Q: The target is the chaperone NapD from Rhodospirillales: MPRAPEVHISSLVIQHSPDRTEAVREAANAVAGLEWCASENGKAVVTLVTASAAEVVDRIAQLNAVPGVHTTTMVYHHYEPADAIDAA

The starting nanobody, numbered sequentially along its chain, is: QWQLVESGGGLVQAGGSLRLSCTASGFTESIFAMGWYRQTAGNEREWVALIQRDGTADYADSVKGRFTISRDNAKNTVYLQMNSLKPEDTAVYYCTAFRLLGLLGRIDHYWGQGTPVTVSS

Here is the predicted structure of the unmutated complex.
């Protein structure tokens, strides 16, 4: 059964211990589809590209397991194809 | 001011190849992904391919194995190599870009004007 192809584009804010920045950055960059974009004083903004919503949840769980990470919050989520046809 | 300029569209026979190009200018440092969508007459836009800054590429199942997305960082340009073209690939192809706006994590999504591709049988 074919499924509609998807791409999910998200931004996440990671709040972490400031003295753990380098370690968190290395761990975050090892997460599939993730790019470290900016950080300041224990707050990092990353982008995440995945093939499904379930993968976004999995990637957030991976980030939350990194020592020094306190929270991982999705700030923006865009996916294609949009569900406008299915939104009824 | 930003721009996305597509080129490379045209008429091609089934089984043939085309290479689309998209050049970005303005605020290119904040672009973290670029890609291609296509739209046939009377239908919604369909995602085709996306490439991240580090070169990681993703494809819709309908084009996987036939289309290749790549980038040239020096020219701020992404390419879509379309091989083994089929009549159902006929569409207007739009370049897209995604920007991350600052530490708030806001993403803006941009579109080009589109370049028509016609695949005849």
């Amino acid at each position: 059964m074919p499924r509609a192809p998807e791409v999910h584009i998200s931004s996440l804010v990671i709040q972490h211990s400031p003295d753990r920045t380098e370690a968190v950055r290395e761990a975050a960059n090892a997460v599939a589809g993730l790019e470290w974009c900016a950080s300041e004083n224990g707050k990092a903004v990353v982008t995440l590209v995945t093939a499904s919503a379930a993968e976004v949840v999995d990637r957030i769980a991976q980030l939350n397991a990194v020592p020094g990470v306190h929270t991982t919050t999705m700030v923006y989520h865009h996916y294609e194809p949009a569900d406008a046809i299915d939104a009824a | 001011q930003w721009q996305l300029v597509e080129s490379g569209g045209g008429l091609v026979q089934a089984g043939g190849s085309l290479r689309l190009s998209c050049t970005a200018s303005g605020f290119t440092e904040s672009i973290f992904a670029m890609g291609w969508y296509r739209q046939t007459a009377g239908n919604e836009r369909e995602w085709v391919a996306l490439i991240q800054r580090d070169g990681t590429a993703d494809y819709a199942d309908s084009v996987k194995g036939r289309f290749t997305i790549s980038r040239d960082n020096a020219k701020n340009t992404v390419y879509l190599q379309m091989n083994s073209l089929k009549p159902e690939d006929t569409a207007v192809y739009y370049c897209t870009a995604f920007r991350l706006l600052g530490l708030l994590g806001r993403i803006d999504h941009y579109w080009g004007q589109g370049t028509p591709v016609t695949v005849s049988s």

A: All structures here, and all verdicts on whether binding rises, falls or holds, are computed rather than measured.

Q: Suppose I introduce L to N at position 50, where the binder's CDR2 leucine rests against target I9 and V49. What happens to binding?

A: Predicted binding falls sharply, and no reliable pose emerges. Polar asparagine is probably a poor partner for those two hydrophobic side chains. The starting sequence remains the template.

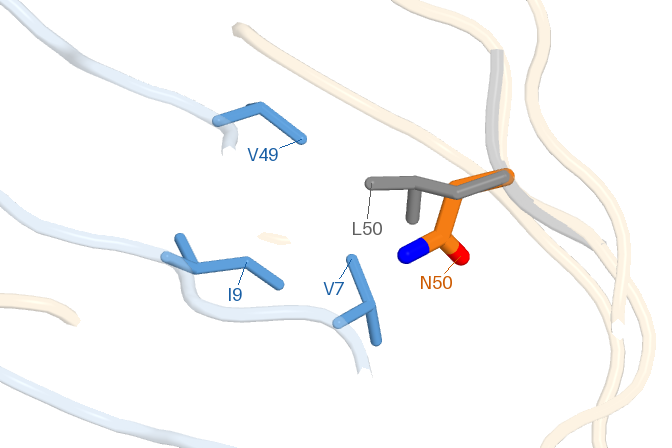
L to N at position 50, overlaid on the template's pose, with the old side chain gray, the new one orange and target V7, I9 and V49 blue. Each close-up shows one of several predicted models, with close polar atoms joined by dashes; the text follows the consensus of the predictions, so the two can differ.

Q: In CDR3, G105 makes a backbone hydrogen bond to target S11, and I107 touches target S11 and Y76. What's the likely effect of G to M at position 105 with I to M at position 107?

A: Likely a large loss in binding. The binder cannot be placed with confidence. Two long side chains may crowd the target's strands, though neither swap can be blamed alone.

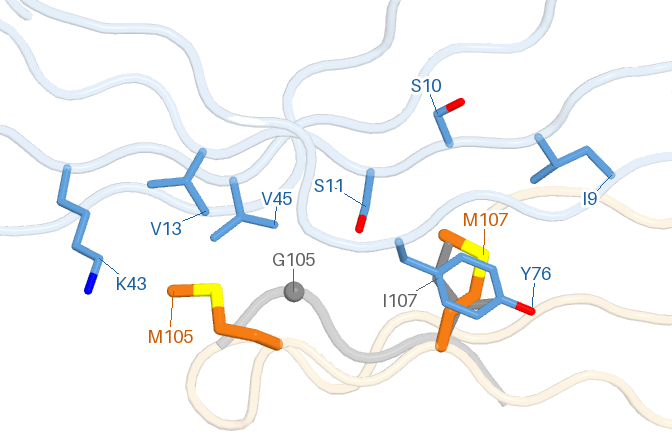
Methionines at positions 105 and 107, with target S11, V13, V45 and Y76.

Q: CDR3's L100 lies against target C37, V45 and T47. Should I worry about L to M at position 100?

A: No, it seems to leave predicted binding alone, and the template stays. Methionine keeps C37 and V45 but drops T47, suggesting that another hydrophobic side chain of similar size can do the job.

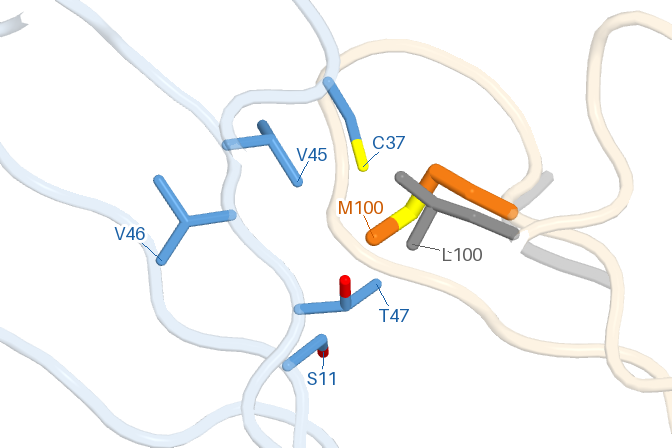
L to M at position 100, with target C37, V45 and T47.

Q: Should I expect I to E at position 107 with H to F at position 109 to boost binding? I107 meets target S11 and Y76, while H109, also in CDR3, only grazes target H78 and E80.

A: No, expect a steep decline. There is no dependable pose to inspect. Burying a charge where isoleucine sits could be costly, but the phenylalanine may contribute too.

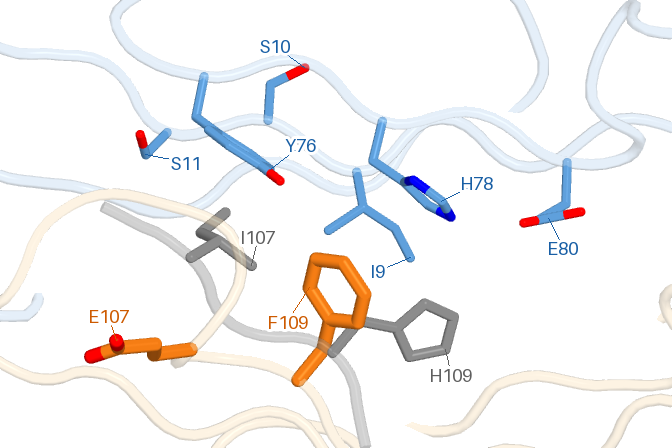
I to E at position 107 and H to F at position 109, overlaid on the template's pose, with target S11, Y76, H78 and E80.

Q: CDR3's L103 touches target A38, E40 and V45 and makes a backbone hydrogen bond to K43, as G105 does to S11. L to Y at position 103 with G to F at position 105: keep or toss?

A: Toss; modelled binding worsens. The pose is uncertain, so it is only an inference that two added rings overfill this stretch of the interface.

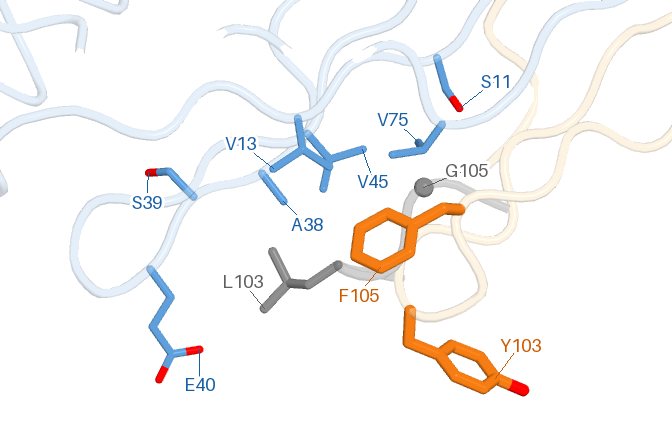
L to Y at position 103 and G to F at position 105, with target S11, A38, E40 and V45.

Q: What happens with L to F at position 100, replacing the leucine on target C37, V45 and T47?

A: Predicted binding stays put, as does the template. The ring keeps C37 and trades V45 and T47 for A38, while binder D61 picks up target P5. This position appears to accept several hydrophobic shapes.

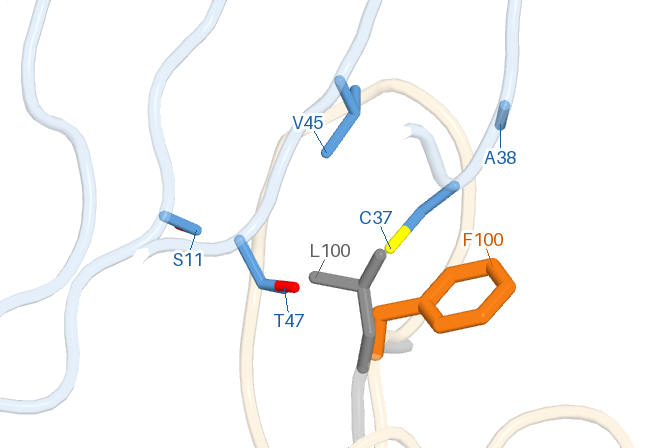
L to F at position 100, with target C37, A38, V45 and T47.

Q: What's the likely effect of I to V at position 107, shortening the side chain that meets target S11 and Y76?

A: Likely a gain in predicted binding, and this design becomes the template. Valine keeps only Y76, but binder Y37 gains a hydrogen bond to target H78, binder E46 reaches target P5, and binder F98 reaches target Y76. Losing one carbon may let the surrounding surfaces settle closer.

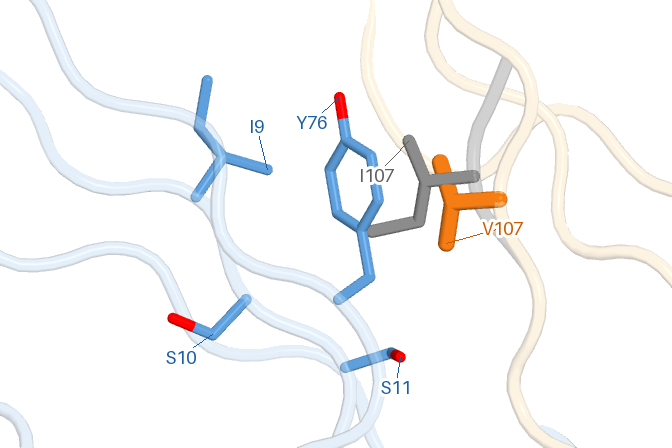
I to V at position 107, with target S11 and Y76.

Q: Neither S30 nor A33 in CDR1 has a lasting contact with the target. Is S to G at position 30 with A to L at position 33 cause for worry?

A: No, binding is predicted to improve, and both swaps join V107 in the template. G30 stays out of contact, while L33 reaches target I9 and V49. In the framework, Y37 gains a hydrogen bond to target E80, and W47 meets target E80 and P81. Binder L50 releases V49, and binder E46 and A60 leave target P5. Leucine plausibly covers the hydrophobic patch better than alanine, though neither swap is tested alone.

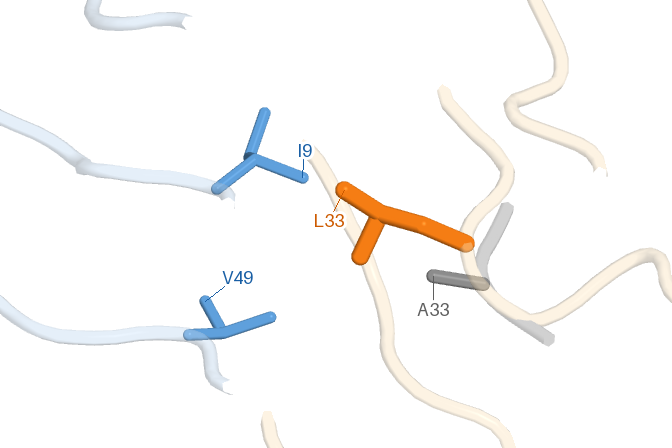
A to L at position 33, with target I9 and V49.

Q: G to T at position 105, the glycine whose backbone bonds to target S11: keep or toss?

A: Toss; computed binding weakens. Threonine preserves that bond and adds target V45 and V75. However, binder L103 loses V45 and its bond to target K43, and binder D58 loses target V7. A side chain here may nudge the loop out of its preferred fit.

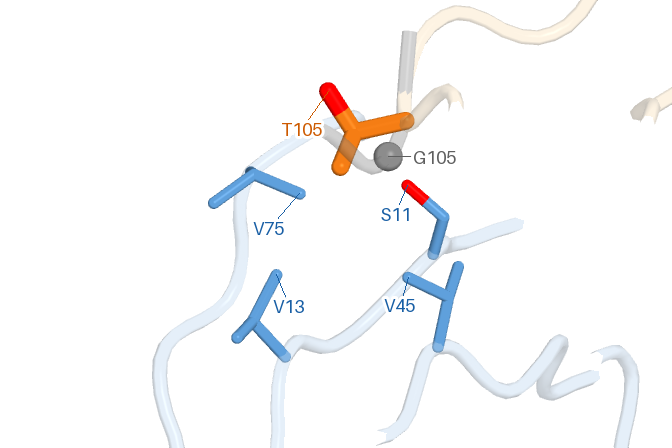
G to T at position 105, with target S11, V45 and V75.

Q: CDR3's F98 sits against target I9, Y76 and H78. Would you keep F to V at position 98?

A: Toss it; predicted binding is far worse. Valine holds no steady contact, probably being too short to span those strands. Binder Y37 loses its bond to target E80, binder W47 and D58 lose target P81 and V7 respectively, and binder E44 comes near the like charge of target D83.

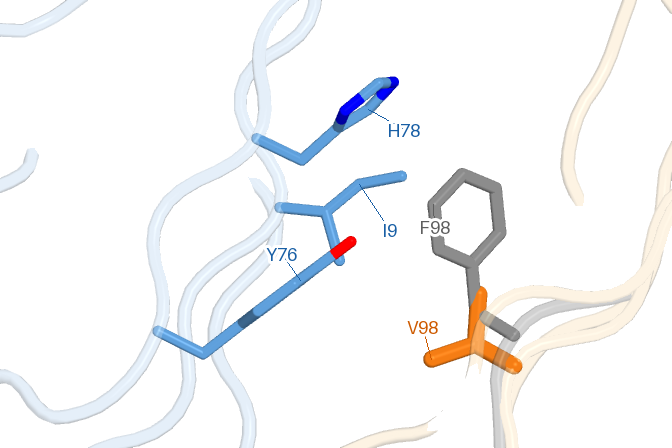
F to V at position 98, with target I9, Y76 and H78.

Q: CDR2's R53 leans on target E35 and forms a salt bridge with it. What happens if I introduce R to Y at position 53?

A: Modelled binding drops steeply. The pose shifts, the tyrosine lands on target Y76, and binder Y37 and W47 lose target E80 and P81 respectively. Tyrosine cannot replace the charge pairing, which may help orient the binder.

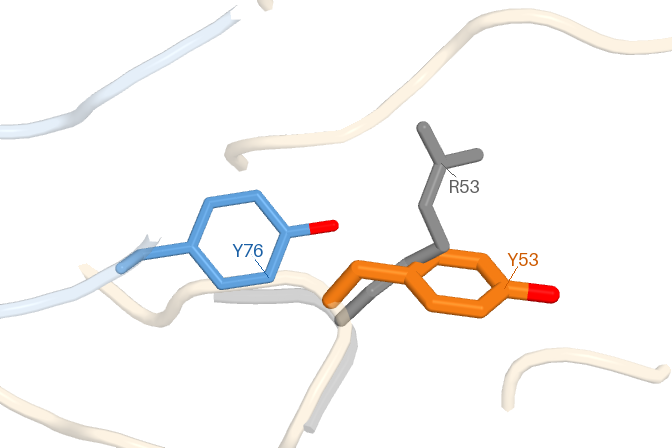
R to Y at position 53, with the old binder overlaid on the new pose beside target Y76.

Q: What's the likely effect of F to T at position 98 with L to D at position 104? F98 contacts target I9, Y76 and H78, while CDR3's L104 just brushes target V13, K43 and V75.

A: Likely a loss in binding. T98 has no stable contact, and D104 stays peripheral. Binder H109 gains packing and a hydrogen bond with target Y76, but binder L100 loses target T47, and binder L103 loses target V45 and its K43 bond. The missing ring is a plausible cause, although the aspartate's share is unknown.

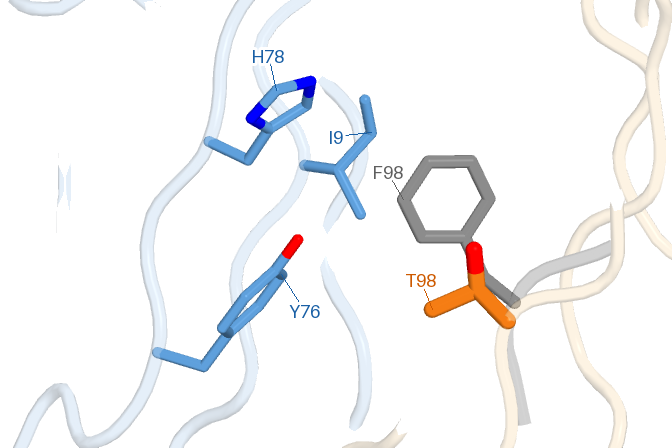
F to T at position 98, with target I9, Y76 and H78.

Q: Should I worry about R to Y at position 53 with F to Y at position 98? The arginine pairs with target E35, and the phenylalanine covers target I9, Y76 and H78.

A: Yes, binding is predicted to worsen greatly, with no trustworthy pose. The swap at 53 is very damaging alone, so this says little about whether position 98 tolerates a hydroxyl.

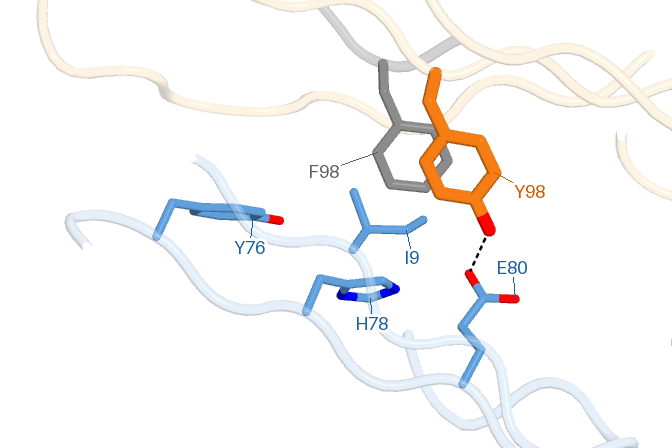
F to Y at position 98, with target I9, Y76, H78 and E80.

Q: Should I expect a boost from L to I at position 103? The template's leucine touches target A38, S39, E40 and V45, with a backbone bond to K43.

A: No, expect no real change, so leucine stays. Isoleucine touches A38, S39 and K43, giving up E40, V45 and the hydrogen bond. Those contacts seem dispensable here, so their loss may not explain the earlier declines.

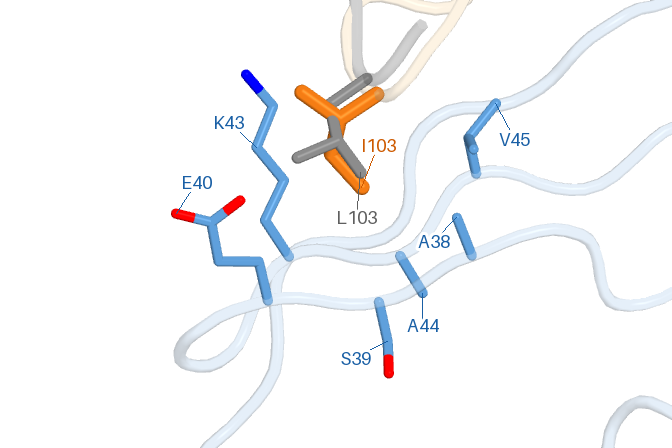
L to I at position 103, with target A38, S39, E40, K43 and V45.

Q: In CDR2, D54 has no persistent target contact, and D58 touches target V7. D to S at position 54 with D to Y at position 58: keep or toss?

A: Keep; predicted binding improves, and both enter the template. S54 hydrogen-bonds to target E35 through backbone and side chain, and Y58 rests on target V49. Binder Q52 gains contact with E35 and a bond to target G33's backbone, while binder R53 stops packing against E35 and binder W47 leaves target P81. Removing negative charge near E35 and adding a ring beside V49 could both help, but their effects cannot be separated.

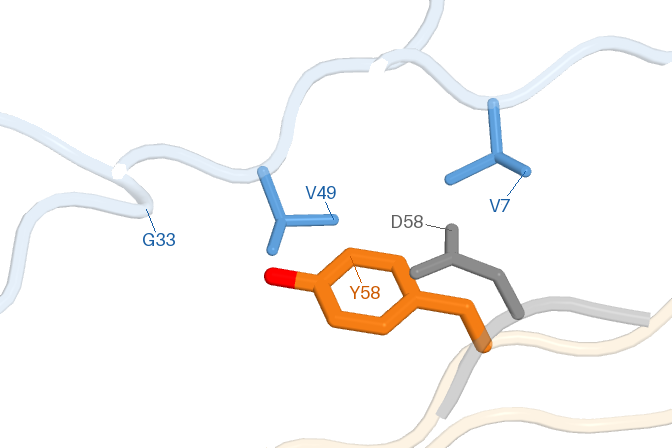
D to Y at position 58, with target V7, G33 and V49.

Q: What happens with F to V at position 98 plus V to Y at position 107? Both template residues touch target Y76, and F98 also meets I9 and H78.

A: Predicted binding decreases greatly. Y107 bonds to the backbones of target I9 and H78 and contacts I9, S10, S11, Y76 and H78, while binder R106 also engages Y76. But V98 has no steady partner, and binder Y37 loses its bond to target E80. The new contacts apparently cannot replace the ring at 98.

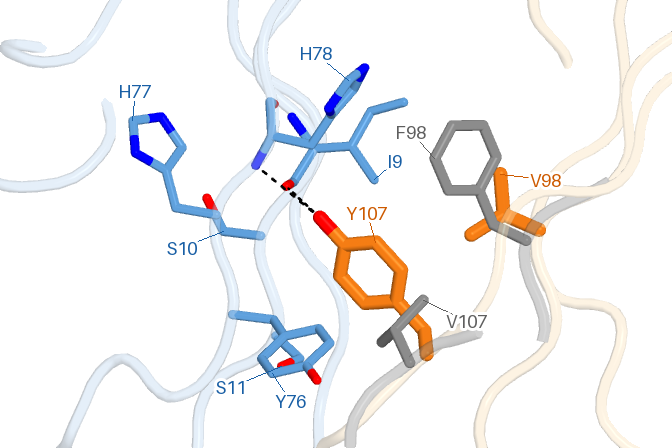
F to V at position 98 and V to Y at position 107, with target I9, S10, S11, Y76 and H78.

Q: Which design comes out best overall?

A: The one carrying G30, L33, S54, Y58 and V107. Its modelled interface is confident, and it is predicted to bind far better than the start: QWQLVESGGGLVQAGGSLRLSCTASGFTEGIFLMGWYRQTAGNEREWVALIQRSGTAYYADSVKGRFTISRDNAKNTVYLQMNSLKPEDTAVYYCTAFRLLGLLGRVDHYWGQGTPVTVSS

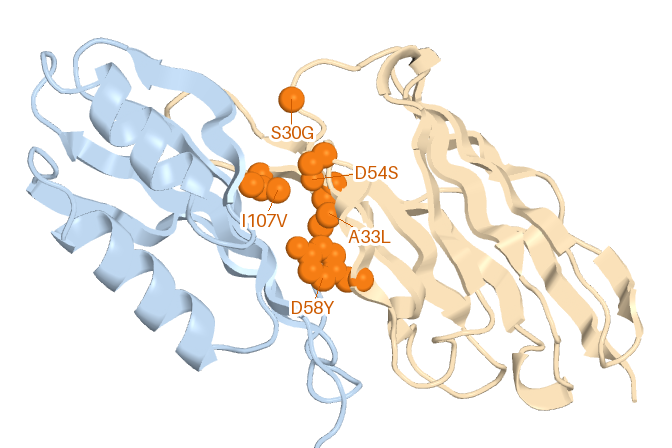
The final complex, with the target pale blue, the binder pale orange and side chains that differ from the start as orange spheres.

Q: What does this target want from a binder?

A: The predictions favor hydrophobic cover for its strands. Binder F98 spans target I9, Y76 and H78, while binder F32, L33, L50 and Y58 cover the patch formed by target V7, I9, T47 and V49. Position 100 accepts leucine, methionine or phenylalanine, and 103 accepts leucine or isoleucine. Small residues fare best further along CDR3, with glycine at 105 and valine at 107.

Around that core, they favor polar partners: binder Y37 for target H78 and E80, and a salt bridge or hydrogen bonds from CDR2 for target E35. They argue against a small residue at 98, asparagine at 50, tyrosine at 53 and added bulk at 105, even when a design gains contacts elsewhere.